# A nanobody against the strands and helix of a TonB family protein

A lone aromatic residue, a phenylalanine on a strand, stood out among the charged, polar and aliphatic side chains of the site examined here. It belonged to the target, a TonB family protein from Microbulbifer, and the binder was a nanobody (VHH). All structures and binding outcomes below were computational estimates, and none was measured.

Target sequence, possibly a single domain of the protein: MKIKHFALALPLLAAAISVDAMPRLNGVKQQNVSQKYETDLTRHTLKNISYPRRAQEKGWEGEVLLKISINKKGEVQEIQVVKESNYSSLNREALRSVERANPYPAIPDELGTDTYFFTVPINFKMSG

Starting nanobody: QVQLVESGGALVQPGGSLRLSCAASGFSVGFETMRWYRQAPGKEREWVAGISVLGDKTSYEDSVEGRFTISRDDARNTVYLQMNSLKPEDTAVYYCTKRFWNEAARRWEDYWGQGTQVTVSS

Modelled complex:
Amino acid sequence: MKIKHFALALPLLAAAISVDAMPRLNGVKQQNVSQKYETDLTRHTLKNISYPRRAQEKGWEGEVLLKISINKKGEVQEIQVVKESNYSSLNREALRSVERANPYPAIPDELGTDTYFFTVPINFKMSG
Amino acid sequence: QVQLVESGGALVQPGGSLRLSCAASGFSVGFETMRWYRQAPGKEREWVAGISVLGDKTSYEDSVEGRFTISRDDARNTVYLQMNSLKPEDTAVYYCTKRFWNEAARRWEDYWGQGTQVTVSS
Repeated sequence: MKIKHFALALPLLAAAISVDAMPRLNGVKQQNVSQKYETDLTRHTLKNISYPRRAQEKGWEGEVLLKISINKKGEVQEIQVVKESNYSSLNREALRSVERANPYPAIPDELGTDTYFFTVPINFKMSG
Repeated sequence: QVQLVESGGALVQPGGSLRLSCAASGFSVGFETMRWYRQAPGKEREWVAGISVLGDKTSYEDSVEGRFTISRDDARNTVYLQMNSLKPEDTAVYYCTKRFWNEAARRWEDYWGQGTQVTVSS
């Protein structure tokens, strides 16, 4: 298995940087598939987020940045908190959201990999 | 910086018990999957036990299941391995580990402590 292009998996569009050394025809199709897949992964994660009740009551806000790897079936293999918020309850909820989202949508065959890594920014903000 | 310091290893008789500790700094154990490995003389390191990032699931290598228990104390930032019914085959240096994503290498890697020696002999 090649790990060659998983840097493209960052949801903050760090991976938007490159269509790596993919074949020209497959490059366009593979870029479209990868971009759609990352959008699906982000949506899948975000739909599982809850604002912790105590944090909401206290007005705590922050960003948690998670690095996640999944296998071919979309099962979570590793999680790392790359950036913590100032509040452990928000960090813990971000991790819980990934556990609730597990499994993720399976890796599309077109991507040609058995492992996929991506980064999810989770923002806890009070709306108004 | 990340540091892992294992302690609690000792010489014990077969059937005895030990509790190993892994004091962590530079990160919170409550936001990490933490694992114990061991390395017997002349052998490769082998996985022993793991505790999930939320702390609600534990897993064990077959030969230690039912005898060893991994746990953690988030307030003390410490991971434990309770070892009961020790056997001579449990003799090894025990390490706790934390994984990290190496962006340059595009792979998961491990931080390792220096380890703590457990010797089970009569």

Each round altered the current lead, the best design up to that point, and was judged against it. Residues were numbered sequentially along each chain, without an antibody numbering scheme. CDR1, CDR2 and CDR3 denote the nanobody's binding loops.

## The CDR3 loop

Round 1 made the change W108N in CDR3, and its predicted effect was negative. Neither the starting design nor the variant could be placed reliably on the target, so no contact explained the cost of trading a large aromatic ring for a small amide. Trp108 stayed.

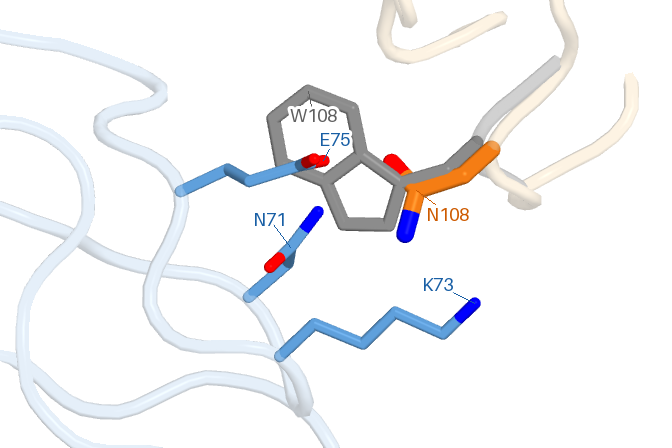
W108N, with the old binder laid onto the new pose, showing the old side chain in gray, the new one in orange and target residues Asn71, Lys73 and Glu75 in blue. Dashes in these pictures mark polar contacts in a single prediction; the text follows the consensus of the predictions, so the two can differ.

In round 2, E103Y in CDR3 was computed to be unfavorable. A negative charge gave way to an aromatic ring, but the binding geometry was uncertain both before and after, which left the cause open. The starting design remained the current lead.

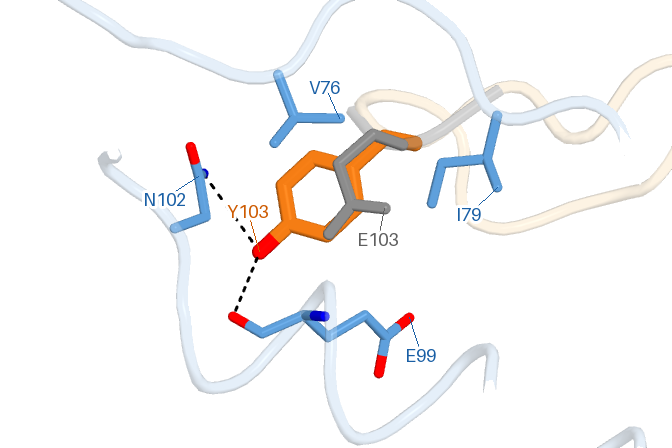
E103Y, with the old binder laid onto the new pose, beside target residues Val76, Ile79, Glu99 and Asn102.

Round 3 introduced R106Y, also in CDR3, and predicted affinity rose. The nanobody now took up a well-defined position, with its Tyr106 resting against the target's strand phenylalanine, Phe117. An uncharged ring plausibly suited that nonpolar neighbor better than arginine had. This variant became the current lead.

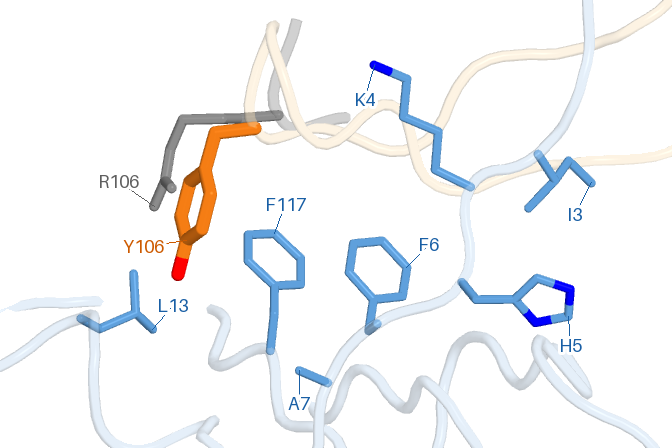
R106Y, shown with target Phe117 and residues near the start of the target chain, including His5 and Phe6.

W101L, the CDR3 change of round 4, was predicted to weaken binding. The binder's Trp101 had lain against target Lys67 and Phe117, while its backbone formed a hydrogen bond to target Gln80. With leucine, the complex had no dependable arrangement. A flat ring can cover both a lysine's hydrocarbon stem and another ring, which the branched leucine may have done less well. The change was dropped.

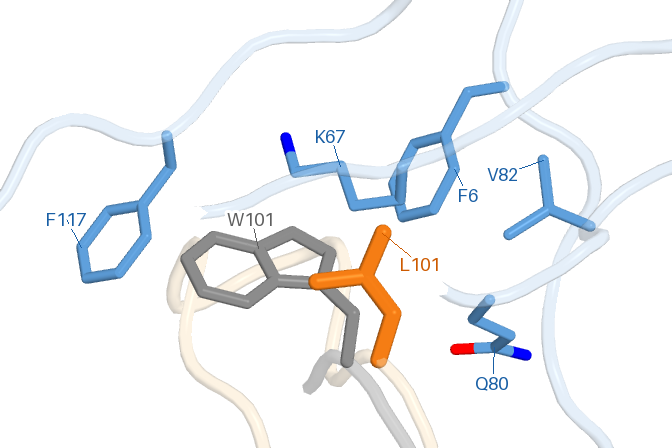
W101L, with the variant laid onto the earlier design's pose, among target residues Lys67, Gln80 and Phe117.

Round 5 tried W108R, which was predicted to be strongly deleterious. In the current lead, Trp108 spread across the target's strands, touching Lys67, Ser69, Glu78, Ile79, Gln80 and Phe117 and forming a hydrogen bond to Ser69. The arginine variant could not be positioned with confidence. Since asparagine had also fared worse, the site seemed to favor tryptophan's combination of a broad rigid surface and a hydrogen bond donor. Trp108 was kept.

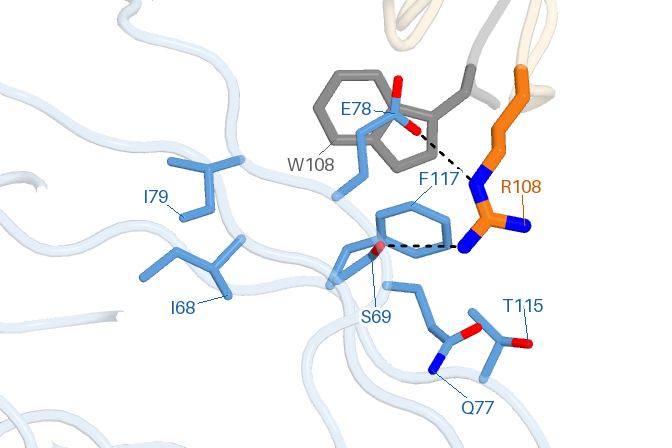
W108R, shown with target residues Ser69, Glu78, Ile79 and Phe117.

## CDR1 and CDR3 along the target's strands

Round 6 placed T33L in CDR1, and predicted affinity fell. The binder's Thr33 had made no consistent contact with the target, and the leucine variant lacked a reliable placement, so the contacts offered no explanation. A small side chain may have helped the loop keep its shape. Threonine stayed.

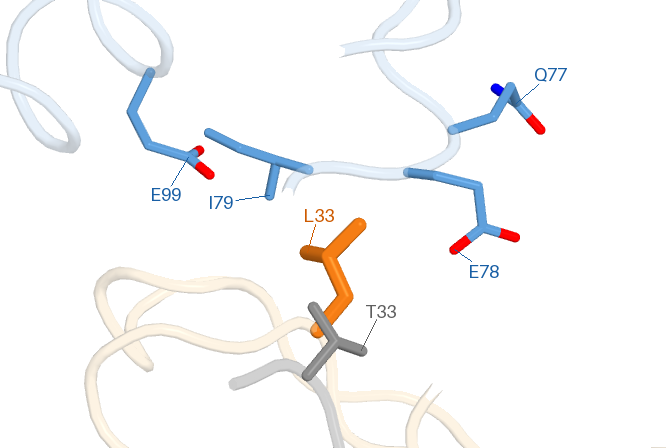
T33L, shown with target residues Gln77, Glu78, Ile79 and Glu99.

In round 7, W101F in CDR3 was computed to be favorable. Like the tryptophan before it, Phe101 lay against target Lys67 and Phe117 and kept the backbone hydrogen bond to Gln80, so the contacts alone did not account for the gain. Read alongside the leucine result, it suggested that an aromatic ring mattered here and that the smaller ring fitted more comfortably. Phe101 joined Tyr106 in the current lead.

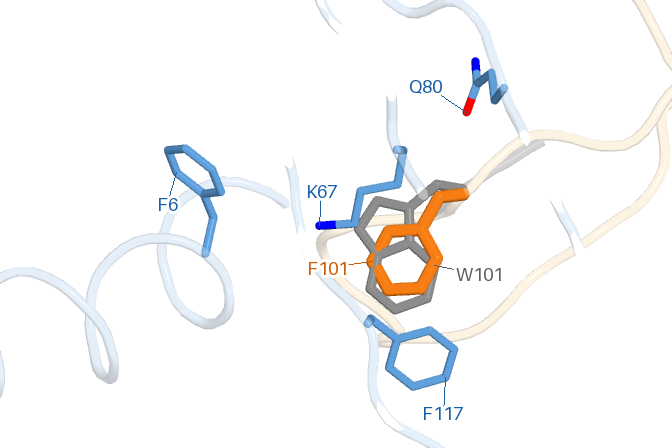
W101F, shown with target residues Phe6, Lys67, Gln80 and Phe117.

Round 8 combined F100Q and E103I in CDR3, and the predicted effect was strongly negative. The binder's Phe100 had only grazed target Gln80, whereas its Glu103 had formed a salt bridge, a pairing of opposite charges, with target Lys67. The variant had no trustworthy binding geometry. Loss of the acid was a plausible cause, consistent with E103Y, but Phe100 might also have supported the loop, and the two effects could not be separated. Neither change was kept.

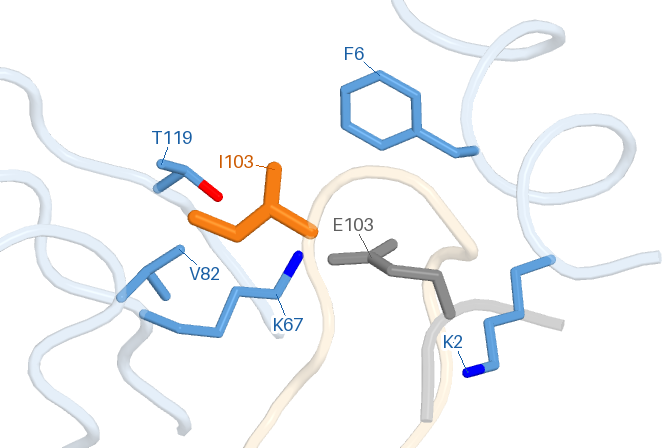
E103I, with the variant laid onto the earlier design's pose, beside target residues Lys67, Val82 and Thr119.

With F31H in CDR1, tested in round 9, predicted affinity fell sharply. The binder's Phe31 had nestled against target Ser88 and the helix residues Asn91, Arg92 and Leu95. With histidine, the nanobody's position became uncertain. Histidine retains a ring but is much more polar, which suggested that this position depended on hydrophobic character. The current lead kept Phe31.

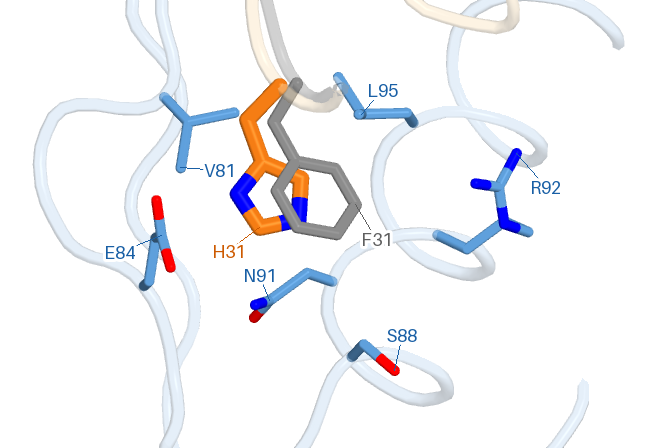
F31H, with the variant laid onto the earlier design's pose, among target residues Ser88, Asn91, Arg92 and Leu95.

Round 10 made the neighboring change E32F, which was predicted to strengthen binding greatly. The binder's Glu32 had scarcely reached target Val81, while Phe32 settled against target Gln80. The effect extended to the binder's Phe31, which gave up its contacts with target Ser88, Asn91 and Leu95 and gained a backbone-to-backbone hydrogen bond with Val81.

The benefit may therefore have come from seating CDR1 along the target strand as well as from the new ring contact. Removing an acid that had no charged partner on the target could also have helped, because drawing a charge out of water is costly. Phe32 was carried forward.

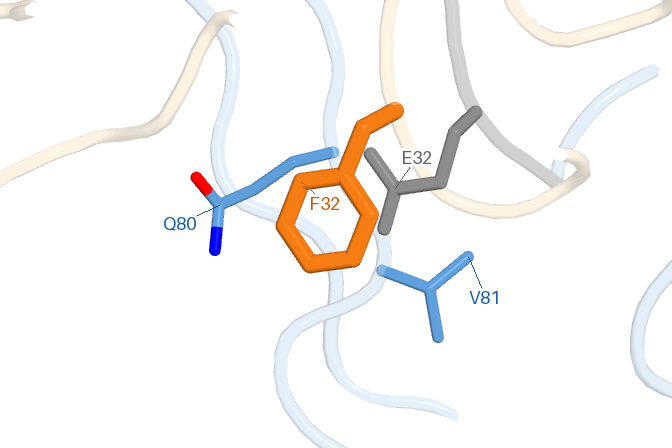
E32F, shown with target residues Gln80 and Val81.

In round 11, R99E in CDR3 was computed to be highly unfavorable. The binder's Arg99 had lain alongside target Glu78 and formed a salt bridge with it, and the variant could no longer be placed reliably. Reversing the charge probably turned an attraction into a repulsion. Arg99 remained.

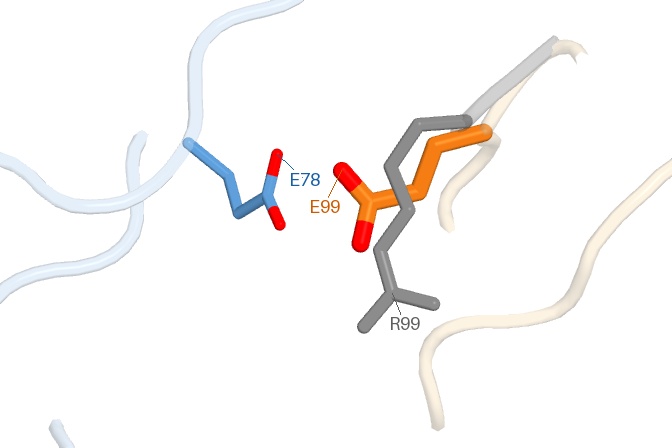
R99E, with the variant laid onto the earlier design's pose, next to target Glu78.

Round 12 tested F31L in CDR1, which was predicted to be neutral. Both residues touched target Val81 and the loop residue Glu84, and both made the backbone hydrogen bond to Val81. Such a bond requires no particular side chain, and leucine apparently supplied enough nonpolar surface. Hydrophobicity thus seemed more important than a ring, although histidine had been tested before E32F altered these contacts. The current lead retained Phe31.

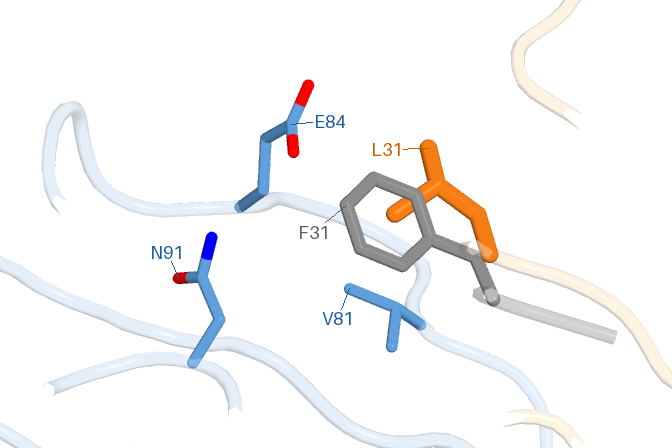
F31L, shown with target residues Val81, Glu84 and Asn91.

T33W in CDR1 followed in round 13 and was predicted to be severely deleterious. The binder's Thr33 had by now been brushing target Glu78 and Ile79, whereas tryptophan pressed against target Val76, Gln77 and Ile79. Elsewhere, binder Lys57 lost its salt bridge to target Glu99, and binder Trp108 lost contact with Ile79. Extra bulk, as with leucine, seemed poorly tolerated here, and the new contacts apparently came at the expense of better ones. Thr33 was kept.

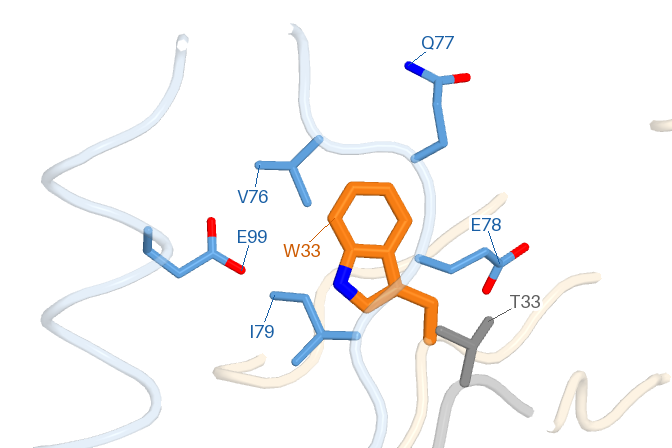
T33W, shown with target residues Val76, Gln77, Glu78, Ile79 and Glu99.

## Around the target's Phe117 and helix

Round 14 brought R107W into CDR3, and the predicted effect was negative. The binder's Arg107 had made only glancing contact with target Phe117. Tryptophan leaned fully against that ring, and binder Thr33 gained a hydrogen bond to target Glu78. These additions did not explain the decline, and they showed that more contact need not mean a better prediction. The change was set aside.

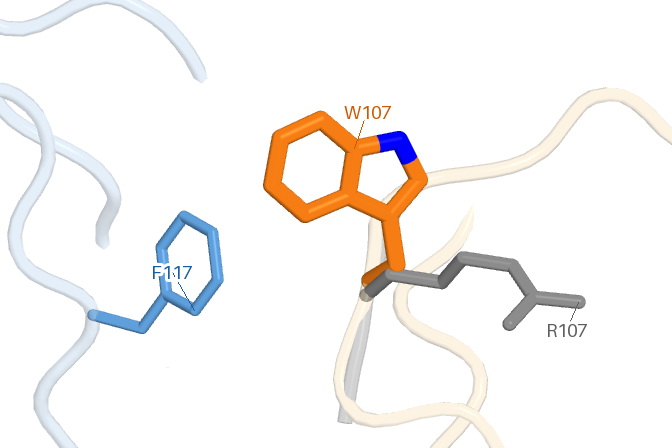
R107W, shown with target Phe117.

In round 15, L54P in CDR2 was predicted to weaken binding markedly. The binder's Leu54 had covered Leu95, Arg96 and Glu99 on the target helix. Proline kept Leu95 and Glu99 but missed Arg96, and the salt bridge from binder Lys57 to Glu99 disappeared. New contacts from binder Phe31 to target Asn91 and Leu95, and a hydrogen bond from binder Thr33 to target Glu78, did not compensate. Proline's shorter reach and constrained backbone probably disturbed the fit of CDR2, and Leu54 stayed.

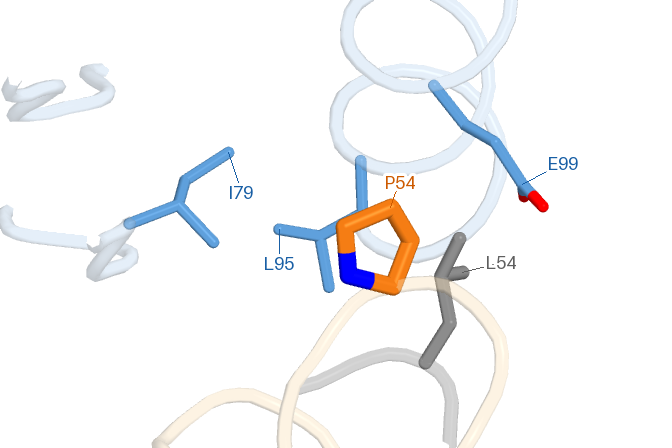
L54P, with the old binder laid onto the new pose, beside target residues Ile79, Leu95 and Glu99.

Round 16 paired G30S in CDR1 with Y106L in CDR3, and together they were predicted to be beneficial. Ser30, like the glycine before it, only skimmed target Leu95. Leu106 touched target Phe117 more lightly than tyrosine had, while binder Trp108 regained the hydrogen bond to target Ser69 seen in an earlier lead. Neither change could be credited alone. Close ring contact at position 106 was evidently dispensable, so the earlier gain from tyrosine may have owed something to removing arginine. Both changes entered the current lead.

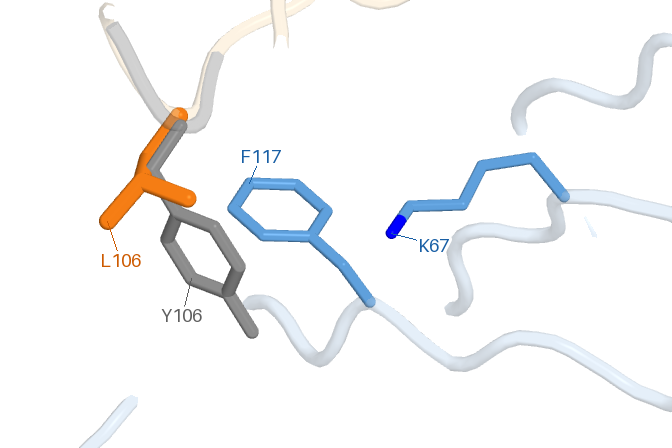
Y106L, shown with target residues Lys67 and Phe117.

Round 17 tried F101S in CDR3, and predicted affinity fell steeply. Phe101 had rested on target Lys67 and Phe117, with its backbone bonded to Gln80. Serine still touched Phe117 and formed a hydrogen bond to Lys67, but the nanobody shifted, and the backbone bond to Gln80 now came from binder Arg99. The binder's Leu54, Arg99 and Trp108 lost their packing against target Glu99, Glu78 and Ile79, respectively. In keeping with the other variants at position 101, a ring appeared to steady the wider interface. The change was not kept.

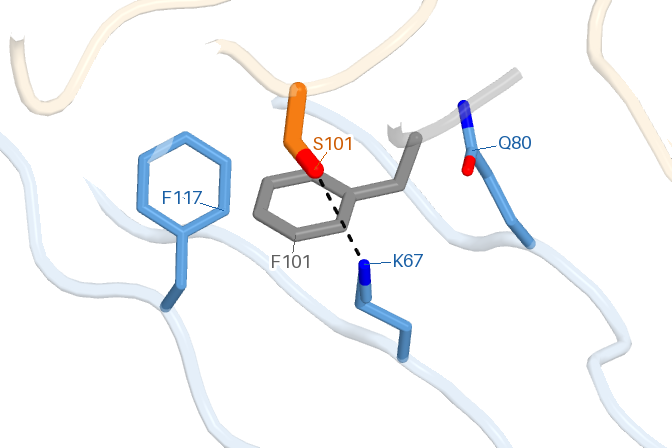
F101S, shown with target residues Lys67, Gln80 and Phe117.

## The interface as a whole

The best design of the series came from round 16 and differed from the start by G30S, E32F, W101F and R106L. Its predicted binding was far stronger than that of the starting design, and its interface was modelled with confidence.

Final nanobody: QVQLVESGGALVQPGGSLRLSCAASGFSVSFFTMRWYRQAPGKEREWVAGISVLGDKTSYEDSVEGRFTISRDDARNTVYLQMNSLKPEDTAVYYCTKRFFNEAALRWEDYWGQGTQVTVSS

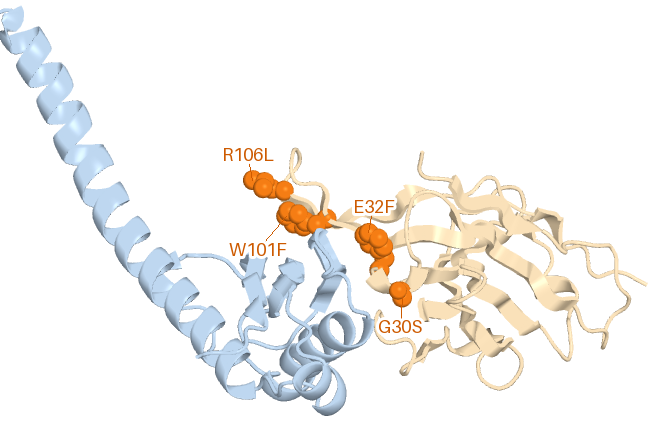
The whole final complex, with the target in pale blue, the binder in pale orange and the side chains that differ from the start as orange spheres.

On the target's strands, the predictions favored aromatic residues in CDR3: tryptophan at binder position 108, reaching from target Ser69 to Phe117, and phenylalanine at 101, against target Lys67 and Phe117. In CDR1 they favored phenylalanine at 32 beside target Gln80, and a hydrophobic residue at 31, either phenylalanine or leucine, with its backbone bonded to target Val81. On the helix, binder Leu54 covered target Arg92, Leu95, Arg96 and Glu99, while binder Val53, which was never varied, touched target Ile79 and Leu95.

Complementary charges accompanied this packing. Binder Arg99 and Arg35 paired with target Glu78, binder Glu103 with target Lys67, and binder Lys57 with target Glu99, although binder Asp56 also lay near that acid. Of these, only positions 99 and 103 were varied, and the predictions preferred the original charges. They also preferred an uncharged residue at 106, with leucine tested only alongside Ser30.

The changes to avoid, according to the predictions, were removing the rings at binder positions 101 or 108, reversing the charge at 99, replacing the acid at 103, and placing histidine at 31, a bulky residue at 33, proline at 54 or tryptophan at 107.